Interviewer: The target is a putative restriction endonuclease domain-containing protein from Streptomycetaceae.

Its sequence, possibly a single domain, is: MIREQIGPVMHKLDCRAGSGNLDLPGSSNWYVPDLAVVPRELAKGGGALLPDQTFLVVEVTSDSNGDTDRIVKRRRYAEYGAPLYLLVDRQQRACTLYSVPGSLGYTKVDGPHPFGTPLALPEPFDLELDTSEL

The 66-residue minibinder starts as: GMTEEQIRARIRFYMKYKKPLMEELRRARSDEEMQRILEEAGAPYFAANVLGSPEGRRLLREALRQ

The predicted pose of the binder on its target:
């Protein structure tokens, strides 16, 4: 769904969307996001990428552990410099876009917006994401 | 820490995919200004890895001159 809507922009940027590992050096962990948009040439490698090598990371909350996505991963993605973090909260039925990562978290937030409200994805995407069927 | 090769690879990535940021760094007048620019632009991880050592600072300045 999200992948289909951003497909034309990904083609223009020579990027692809995938669900490969994002490494968190210096921690005992790594994440497998629901979606990460990365440069195509980096996606060809078999190794893990770093969050600051993505253009967008998407996490969809689960019934059992939404606070991990809402709080813990949000902080970690910002710490490691992921430019855009889109949280699709299926329990609250809302989307939030976090941007401008800093060492203490993202400094800009757009949301939460209930499903059905279009969500603007900023540069490099520059499109409105349809959230009605998330 | 990172090896010199790893630092160079990080710099090459930013030169290719973060060009407006790297152009702003080219105009910075000090390491402290570069640190501030990187943090404000949302690149705290790059700042920590590259500006956090004398070798990283030297390699970044060398790359920005070219």

What does the site look like?

Designer: The target's acidic Glu41 and Asp52, with Pro39, Leu42 and Gln53, face the binder's first helix. Its Tyr80 and Pro101–Ser103 loop face the fourth. All structures and outcomes here come from computation, not measurement.

Interviewer: Each step mutates the binder's best design so far, the reference. What does Tyr45→Ile do?

Designer: Tyr45 rests against the target's Tyr80. Predicted binding is weaker, and no reliable pose emerges. Isoleucine probably cannot replace the broad aromatic contact.

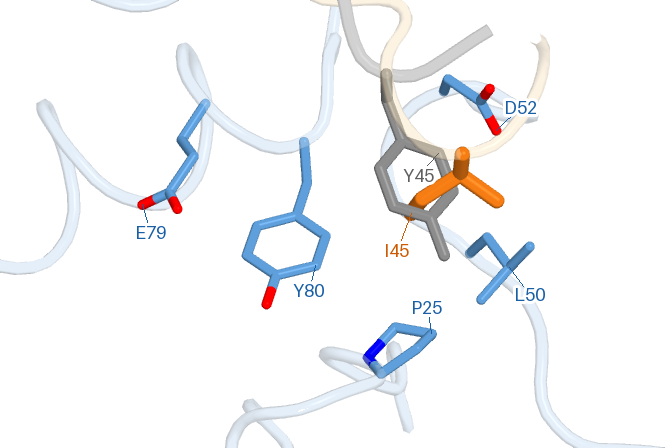
Tyr45→Ile near target Glu79 and Tyr80, with the old side chain gray, the new one orange and target residues blue. Throughout, dashed lines are the polar contacts of just the one model drawn; the description keeps to bonds found in a majority of the models.

Interviewer: And Tyr14→Phe + Lys16→Arg + Lys18→Pro + Asn49→Ser?

Designer: Tyr14 hydrogen-bonds to the target's Asp52, Lys16 forms a salt bridge with its Glu41, Lys18 grazes its Asp52 and Pro83, and Asn49 has no lasting contact. The modelled interaction gets weaker, with placement uncertain. Losing Tyr14's hydroxyl may matter, but no mutation is isolated.

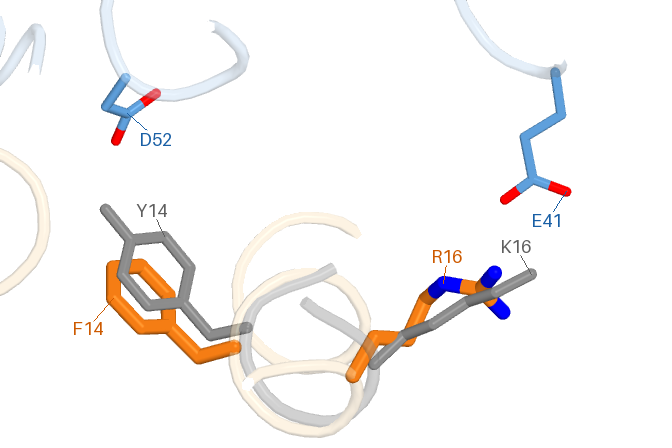
Lys16→Arg and Tyr14→Phe, overlaid on the reference pose, near target Glu41 and Asp52.

Interviewer: What about Phe13→Ile?

Designer: Phe13 lies against the target's Leu42 and Gln53. The mutation is predicted to be deleterious and leaves no dependable pose. In this background, the smaller side chain may cover too little surface.

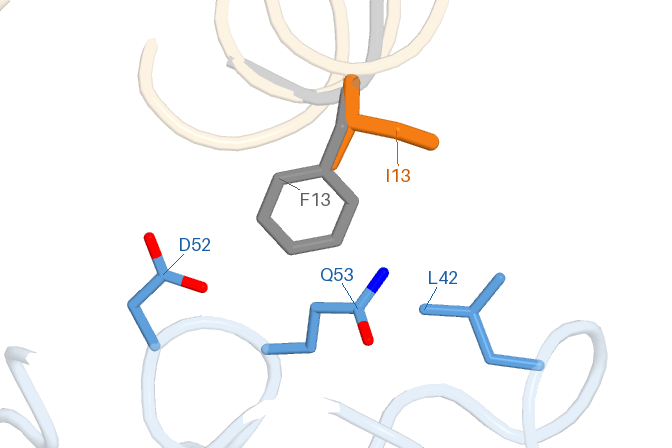
Phe13→Ile, overlaid on the reference pose, near target Leu42 and Gln53.

Interviewer: Suppose the step is Met2→Phe + Phe13→Ile.

Designer: Met2 has no regular target contact, while Phe13 has those same two. The pair is computed to be unfavorable. The pose stays unresolved, so Phe2 apparently does not compensate here.

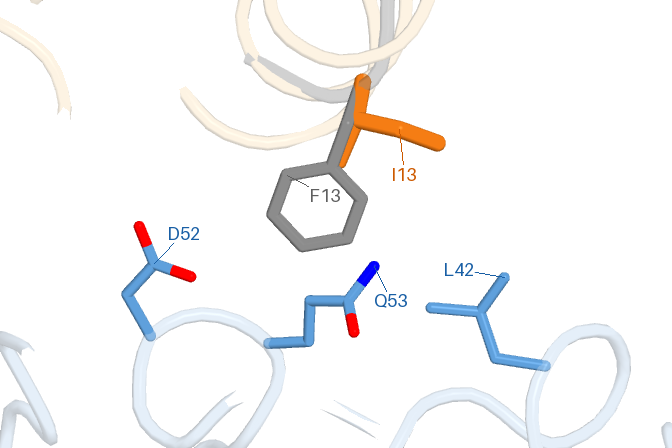
Phe13→Ile from this pair, overlaid on the reference pose, beside target Leu42 and Gln53.

Interviewer: How does Phe13→Lys + Lys16→Asn + Tyr17→Asn + Gly42→Tyr fare?

Designer: Besides the contacts of Phe13 and Lys16, this involves Tyr17, which meets the target's Pro39 and hydrogen-bonds to its Glu41, and Gly42, which brushes its Gly81 and Pro101. Predicted binding is much weaker, without a credible pose. Removing two rings and a salt bridge plausibly strips the first helix's grip.

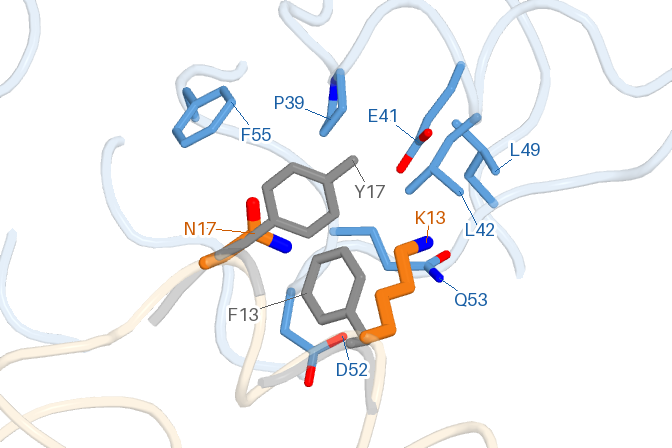
Phe13→Lys and Tyr17→Asn, overlaid on the reference pose, near target Pro39, Glu41 and Leu42.

Interviewer: What happens with Ala9→Glu + Asn49→Thr?

Designer: Neither original residue consistently touches the target. The modelled interaction gets much stronger, and this becomes the reference. The new residues make no lasting contact either, so contacts don't explain the gain, and neither mutation can take sole credit.

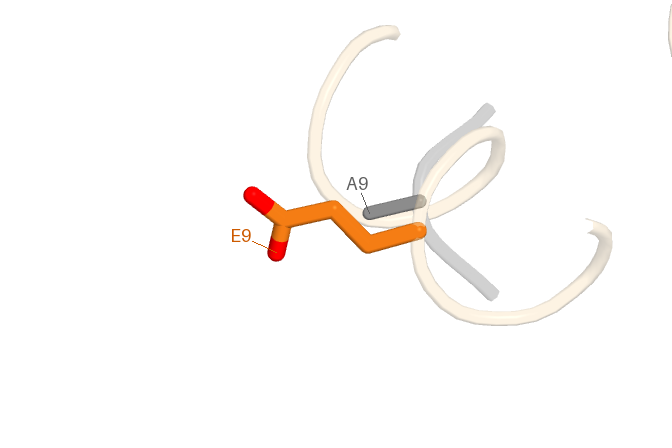
Ala9→Glu, with no target residue close enough to draw.

Interviewer: Now Arg10→Ile + Lys18→Asp + Pro44→Gln + Phe46→Tyr?

Designer: Arg10 meets the target's Leu50 and pairs with its Asp52, which Lys18 and Phe46 skim. Pro44 sits against the target's Gly81 and Pro101–Ser103. The combination is computed to be highly unfavorable, and its placement is unreliable. Removing two positive charges and adding a negative one near Asp52 could be responsible.

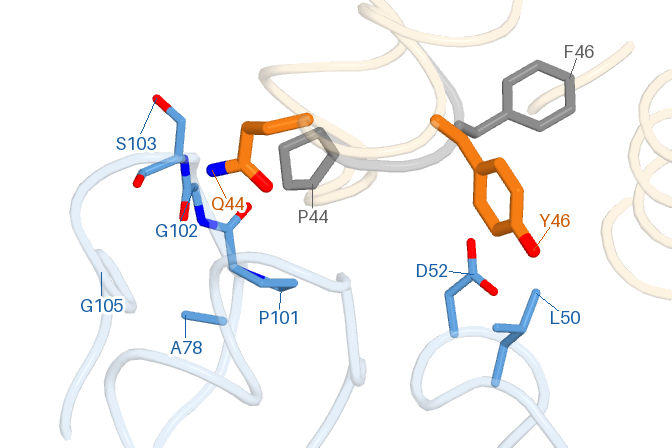
Pro44→Gln and Phe46→Tyr, overlaid on the reference pose, near target Asp52 and Pro101–Ser103.

Interviewer: And Phe13→Tyr + Tyr17→Phe + Glu39→Ala + Pro44→Ile?

Designer: Phe13 and Pro44 sit as before, Tyr17 now rests on the target's Pro39 and Phe55, and Glu39 grazes its Pro101. Predicted binding is weaker. Tyr13 adds a hydrogen bond to the target's Gln53 backbone, but Phe17 loses Phe55, and Ile44 trades Gly81 and Ser103 for Glu79. The lost packing may outweigh the additions.

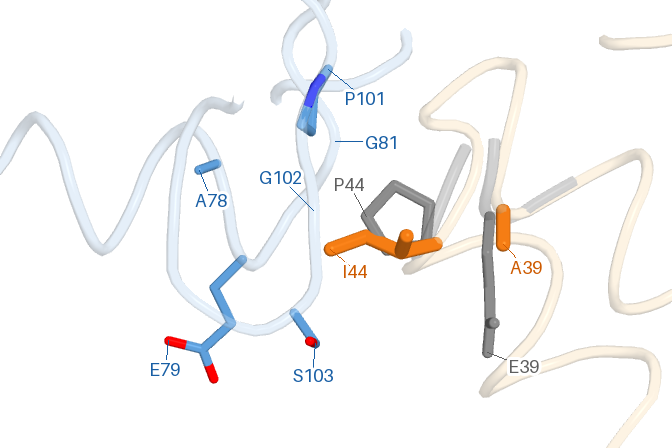
Pro44→Ile and Glu39→Ala near target Glu79, Gly81 and Pro101–Ser103.

Interviewer: What comes of Phe13→Arg + Lys18→Asp?

Designer: Phe13 covers the target's Leu42 and Gln53, and Lys18 lightly touches its Asp52 and Pro83. The modelled interaction gets much weaker, with no trustworthy pose. Charge may suit Leu42 poorly, and aspartate could repel Asp52.

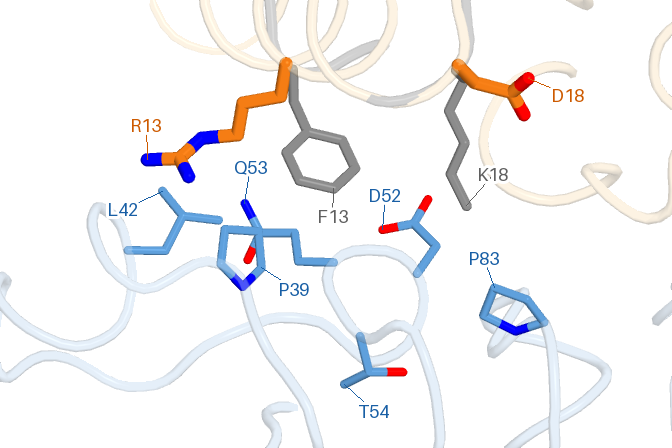
Phe13→Arg and Lys18→Asp, overlaid on the reference pose, near target Leu42, Asp52 and Pro83.

Interviewer: How about Phe13→Tyr + Lys16→Arg?

Designer: These hold the target's Leu42 and Gln53, and its Glu41, respectively. The pair is predicted to be neutral, so the reference stands. Tyr13 keeps the packing and hydrogen-bonds to Gln53's backbone, while Arg16 only brushes Glu41. The gain and loss may cancel.

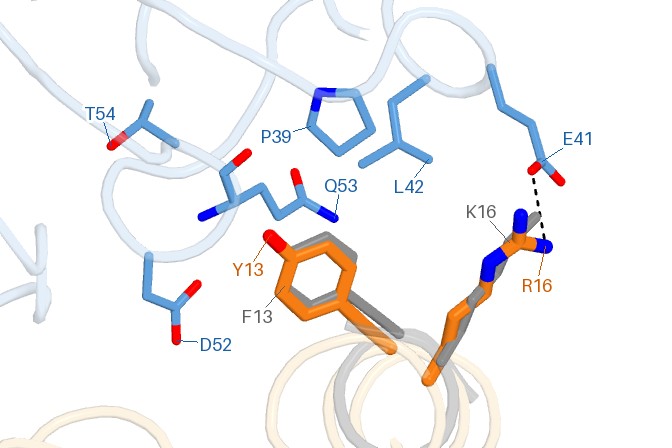
Phe13→Tyr and Lys16→Arg near target Glu41, Leu42 and Gln53.

Interviewer: What does Pro44→His do?

Designer: Pro44 nestles against the target's Gly81 and Pro101–Ser103. Predicted binding is stronger, and the mutation is carried forward. His44 keeps the Pro101–Ser103 contacts, exchanges Gly81 for Glu79, and hydrogen-bonds to the backbone of the target's Ala78 and Gly102. Its ring nitrogens offer bonding that proline cannot, which likely explains the gain.

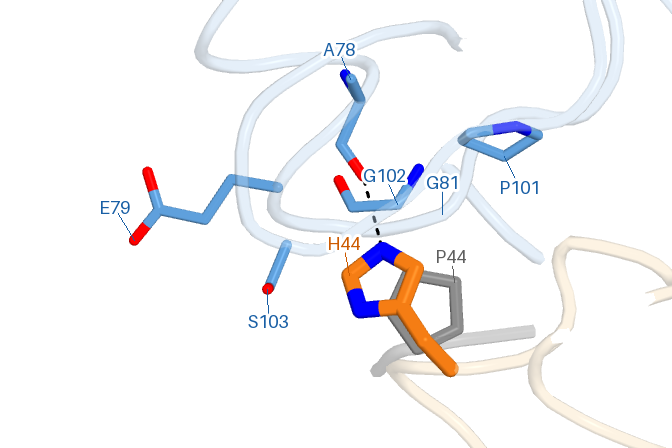
Pro44→His near target Ala78, Glu79 and Pro101–Ser103.

Interviewer: And Phe13→Tyr + Lys18→Leu?

Designer: Phe13 now touches the target's Pro39 as well as Leu42 and Gln53, while Lys18 still skims Asp52 and Pro83. This step is predicted to be strongly deleterious, and the pose becomes uncertain. Tyr13 appears in an earlier neutral pair, so suspicion falls on Leu18.

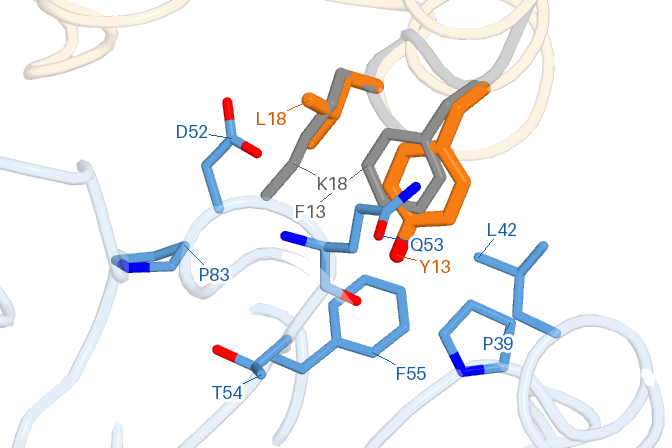
Phe13→Tyr and Lys18→Leu, overlaid on the reference pose, near target Leu42, Asp52 and Pro83.

Interviewer: What about Gly1→Met + Met2→Phe + Phe13→Ile + Ala48→Arg?

Designer: Of these, only Phe13 regularly contacts the target, at Pro39, Leu42 and Gln53. The modelled interaction gets stronger, and all four mutations enter the reference. Ile13 retains just Leu42, Phe2 grazes the target's Pro25 and Leu50, and Met1 and Arg48 make no lasting contact. The binder's Arg12 gains a salt bridge to the target's Glu41, though its Glu9 also approaches that like charge. No single cause is clear, but Ile13's effect seems to depend on the surrounding sequence.

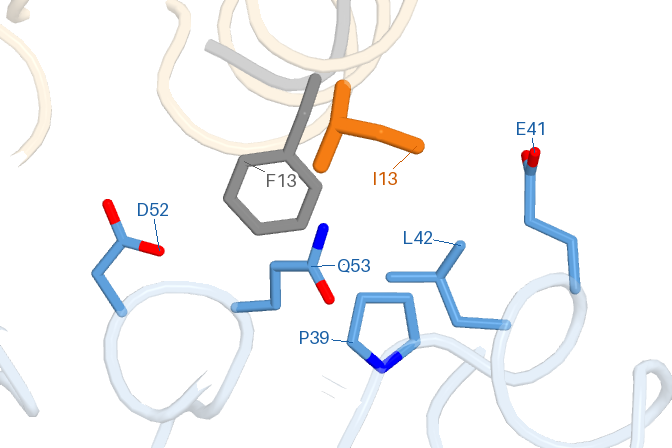
Phe13→Ile near target Pro39, Leu42 and Gln53.

Interviewer: How does Phe2→Leu + His44→Phe turn out?

Designer: Phe2 has those light contacts, and His44 bonds to the target's Ala78 and Gly102 backbone. Predicted binding is much weaker. Leu2 loses touch, and Phe44 merely rests on Gly102 and Ser103, although the binder's Arg10 picks up Leu50. Phenylalanine cannot make histidine's hydrogen bonds, the likelier cause.

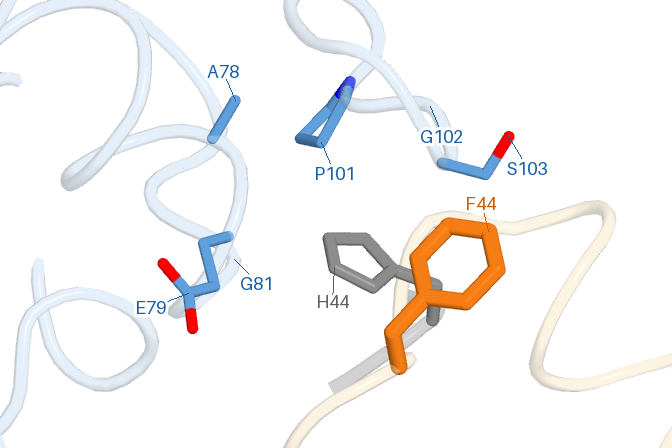
His44→Phe near target Ala78, Gly102 and Ser103.

Interviewer: And Lys18→Leu alone?

Designer: Lys18 only brushes the target's Asp52, Thr54 and Pro83. The mutation is computed to be highly unfavorable, with no convincing pose. Such light contacts explain little. Lysine's charge may complement Asp52, or it may support the binder's own loop.

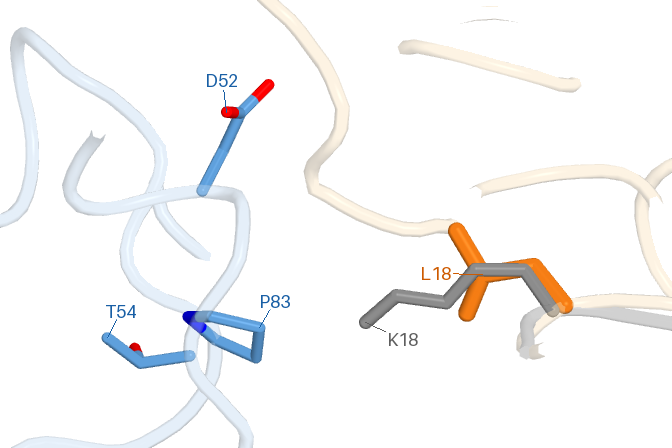
Lys18→Leu, overlaid on the reference pose, near target Asp52, Thr54 and Pro83.

Interviewer: What does Arg12→Glu do?

Designer: Arg12 forms a salt bridge with the target's Glu41. Predicted binding is about the same, and the reference stays. Glu12 has no regular contact, and the binder's Tyr17 gives up its Glu41 hydrogen bond and Phe55 contact while gaining Leu42. The binder's Glu9 no longer crowds Glu41, perhaps offsetting the losses.

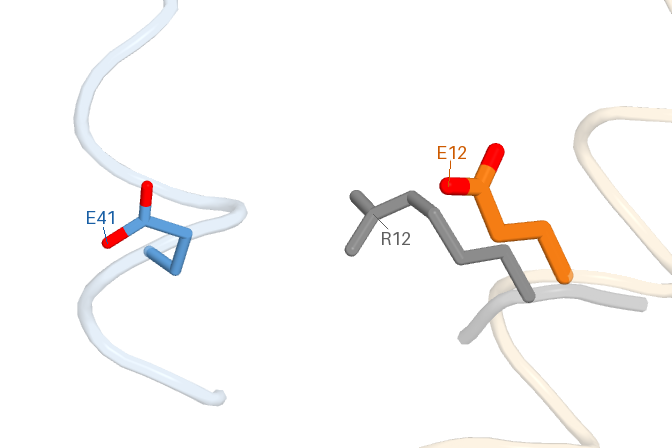
Arg12→Glu near target Glu41.

Interviewer: And Arg10→Ser + Ile13→Val + Lys16→Arg + Lys18→Glu?

Designer: Arg10 pairs with the target's Asp52, Ile13 meets its Leu42, Lys16 pairs with its Glu41, and Lys18 skims Asp52, Thr54 and Pro83. The modelled interaction gets much weaker, and placement is doubtful. Again, lost positive charge near Asp52 is a plausible cause.

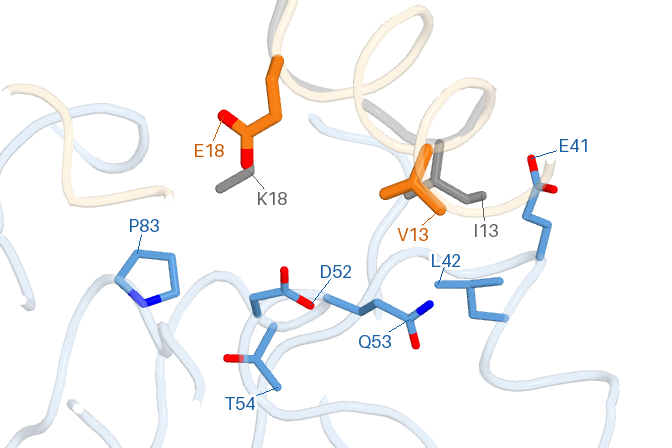
Lys18→Glu and Ile13→Val, overlaid on the reference pose, near target Leu42, Asp52 and Pro83.

Interviewer: What about Arg10→His?

Designer: Arg10 makes that salt bridge to the target's Asp52. The mutation is predicted to be deleterious. His10 still hydrogen-bonds to Asp52, but a shorter, mostly uncharged side chain probably holds an acid less well.

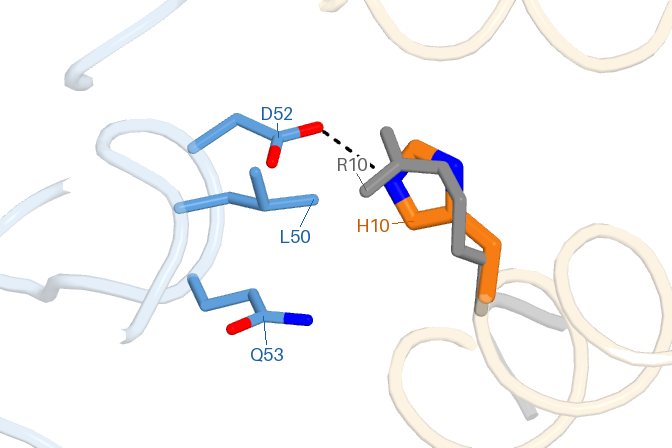
Arg10→His near target Leu50, Asp52 and Gln53.

Interviewer: Which design comes out best overall?

Designer: The one carrying Gly1→Met + Met2→Phe + Ala9→Glu + Phe13→Ile + Pro44→His + Ala48→Arg + Asn49→Thr. Its predicted binding is much stronger than the starting design's, and its interface is modelled with confidence.

Its sequence is: MFTEEQIRERIRIYMKYKKPLMEELRRARSDEEMQRILEEAGAHYFARTVLGSPEGRRLLREALRQ

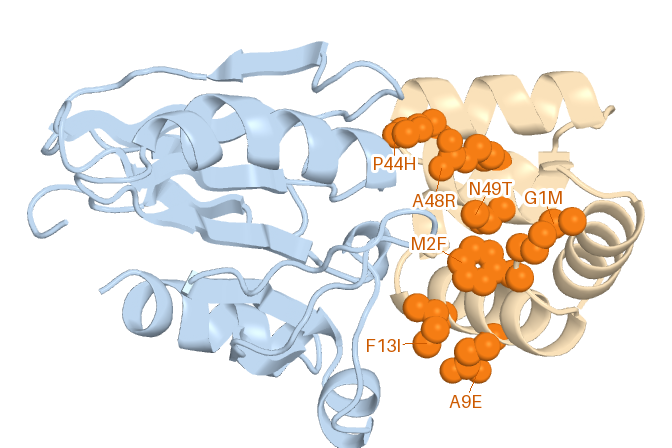
The final complex, with the target pale blue, the binder pale orange and side chains that differ from the start as orange spheres.

Interviewer: So what does this target want from a binder?

Designer: The predictions favor a first helix that complements the target's two acids: Arg10 and Tyr14 toward Asp52, and Lys16 and Tyr17 toward Glu41, with Tyr17 also covering Pro39 and Phe55. Arg12's salt bridge appears dispensable. Binder position 13 suits a bulky, uncharged side chain against the target's Leu42, with isoleucine favored only in one combination.

On the fourth helix, they favor His44, bonding to the target's Ala78 and Gly102 backbone, and aromatic Tyr45 against its Tyr80. They also favor keeping Glu9 and Thr49 together, for reasons the contacts leave open.

They argue against replacing Lys18, removing the positive charge at position 10, or shrinking Tyr45 to isoleucine. Charged residues at 13 and purely hydrophobic replacements at 44 also fare poorly, though only alongside other mutations.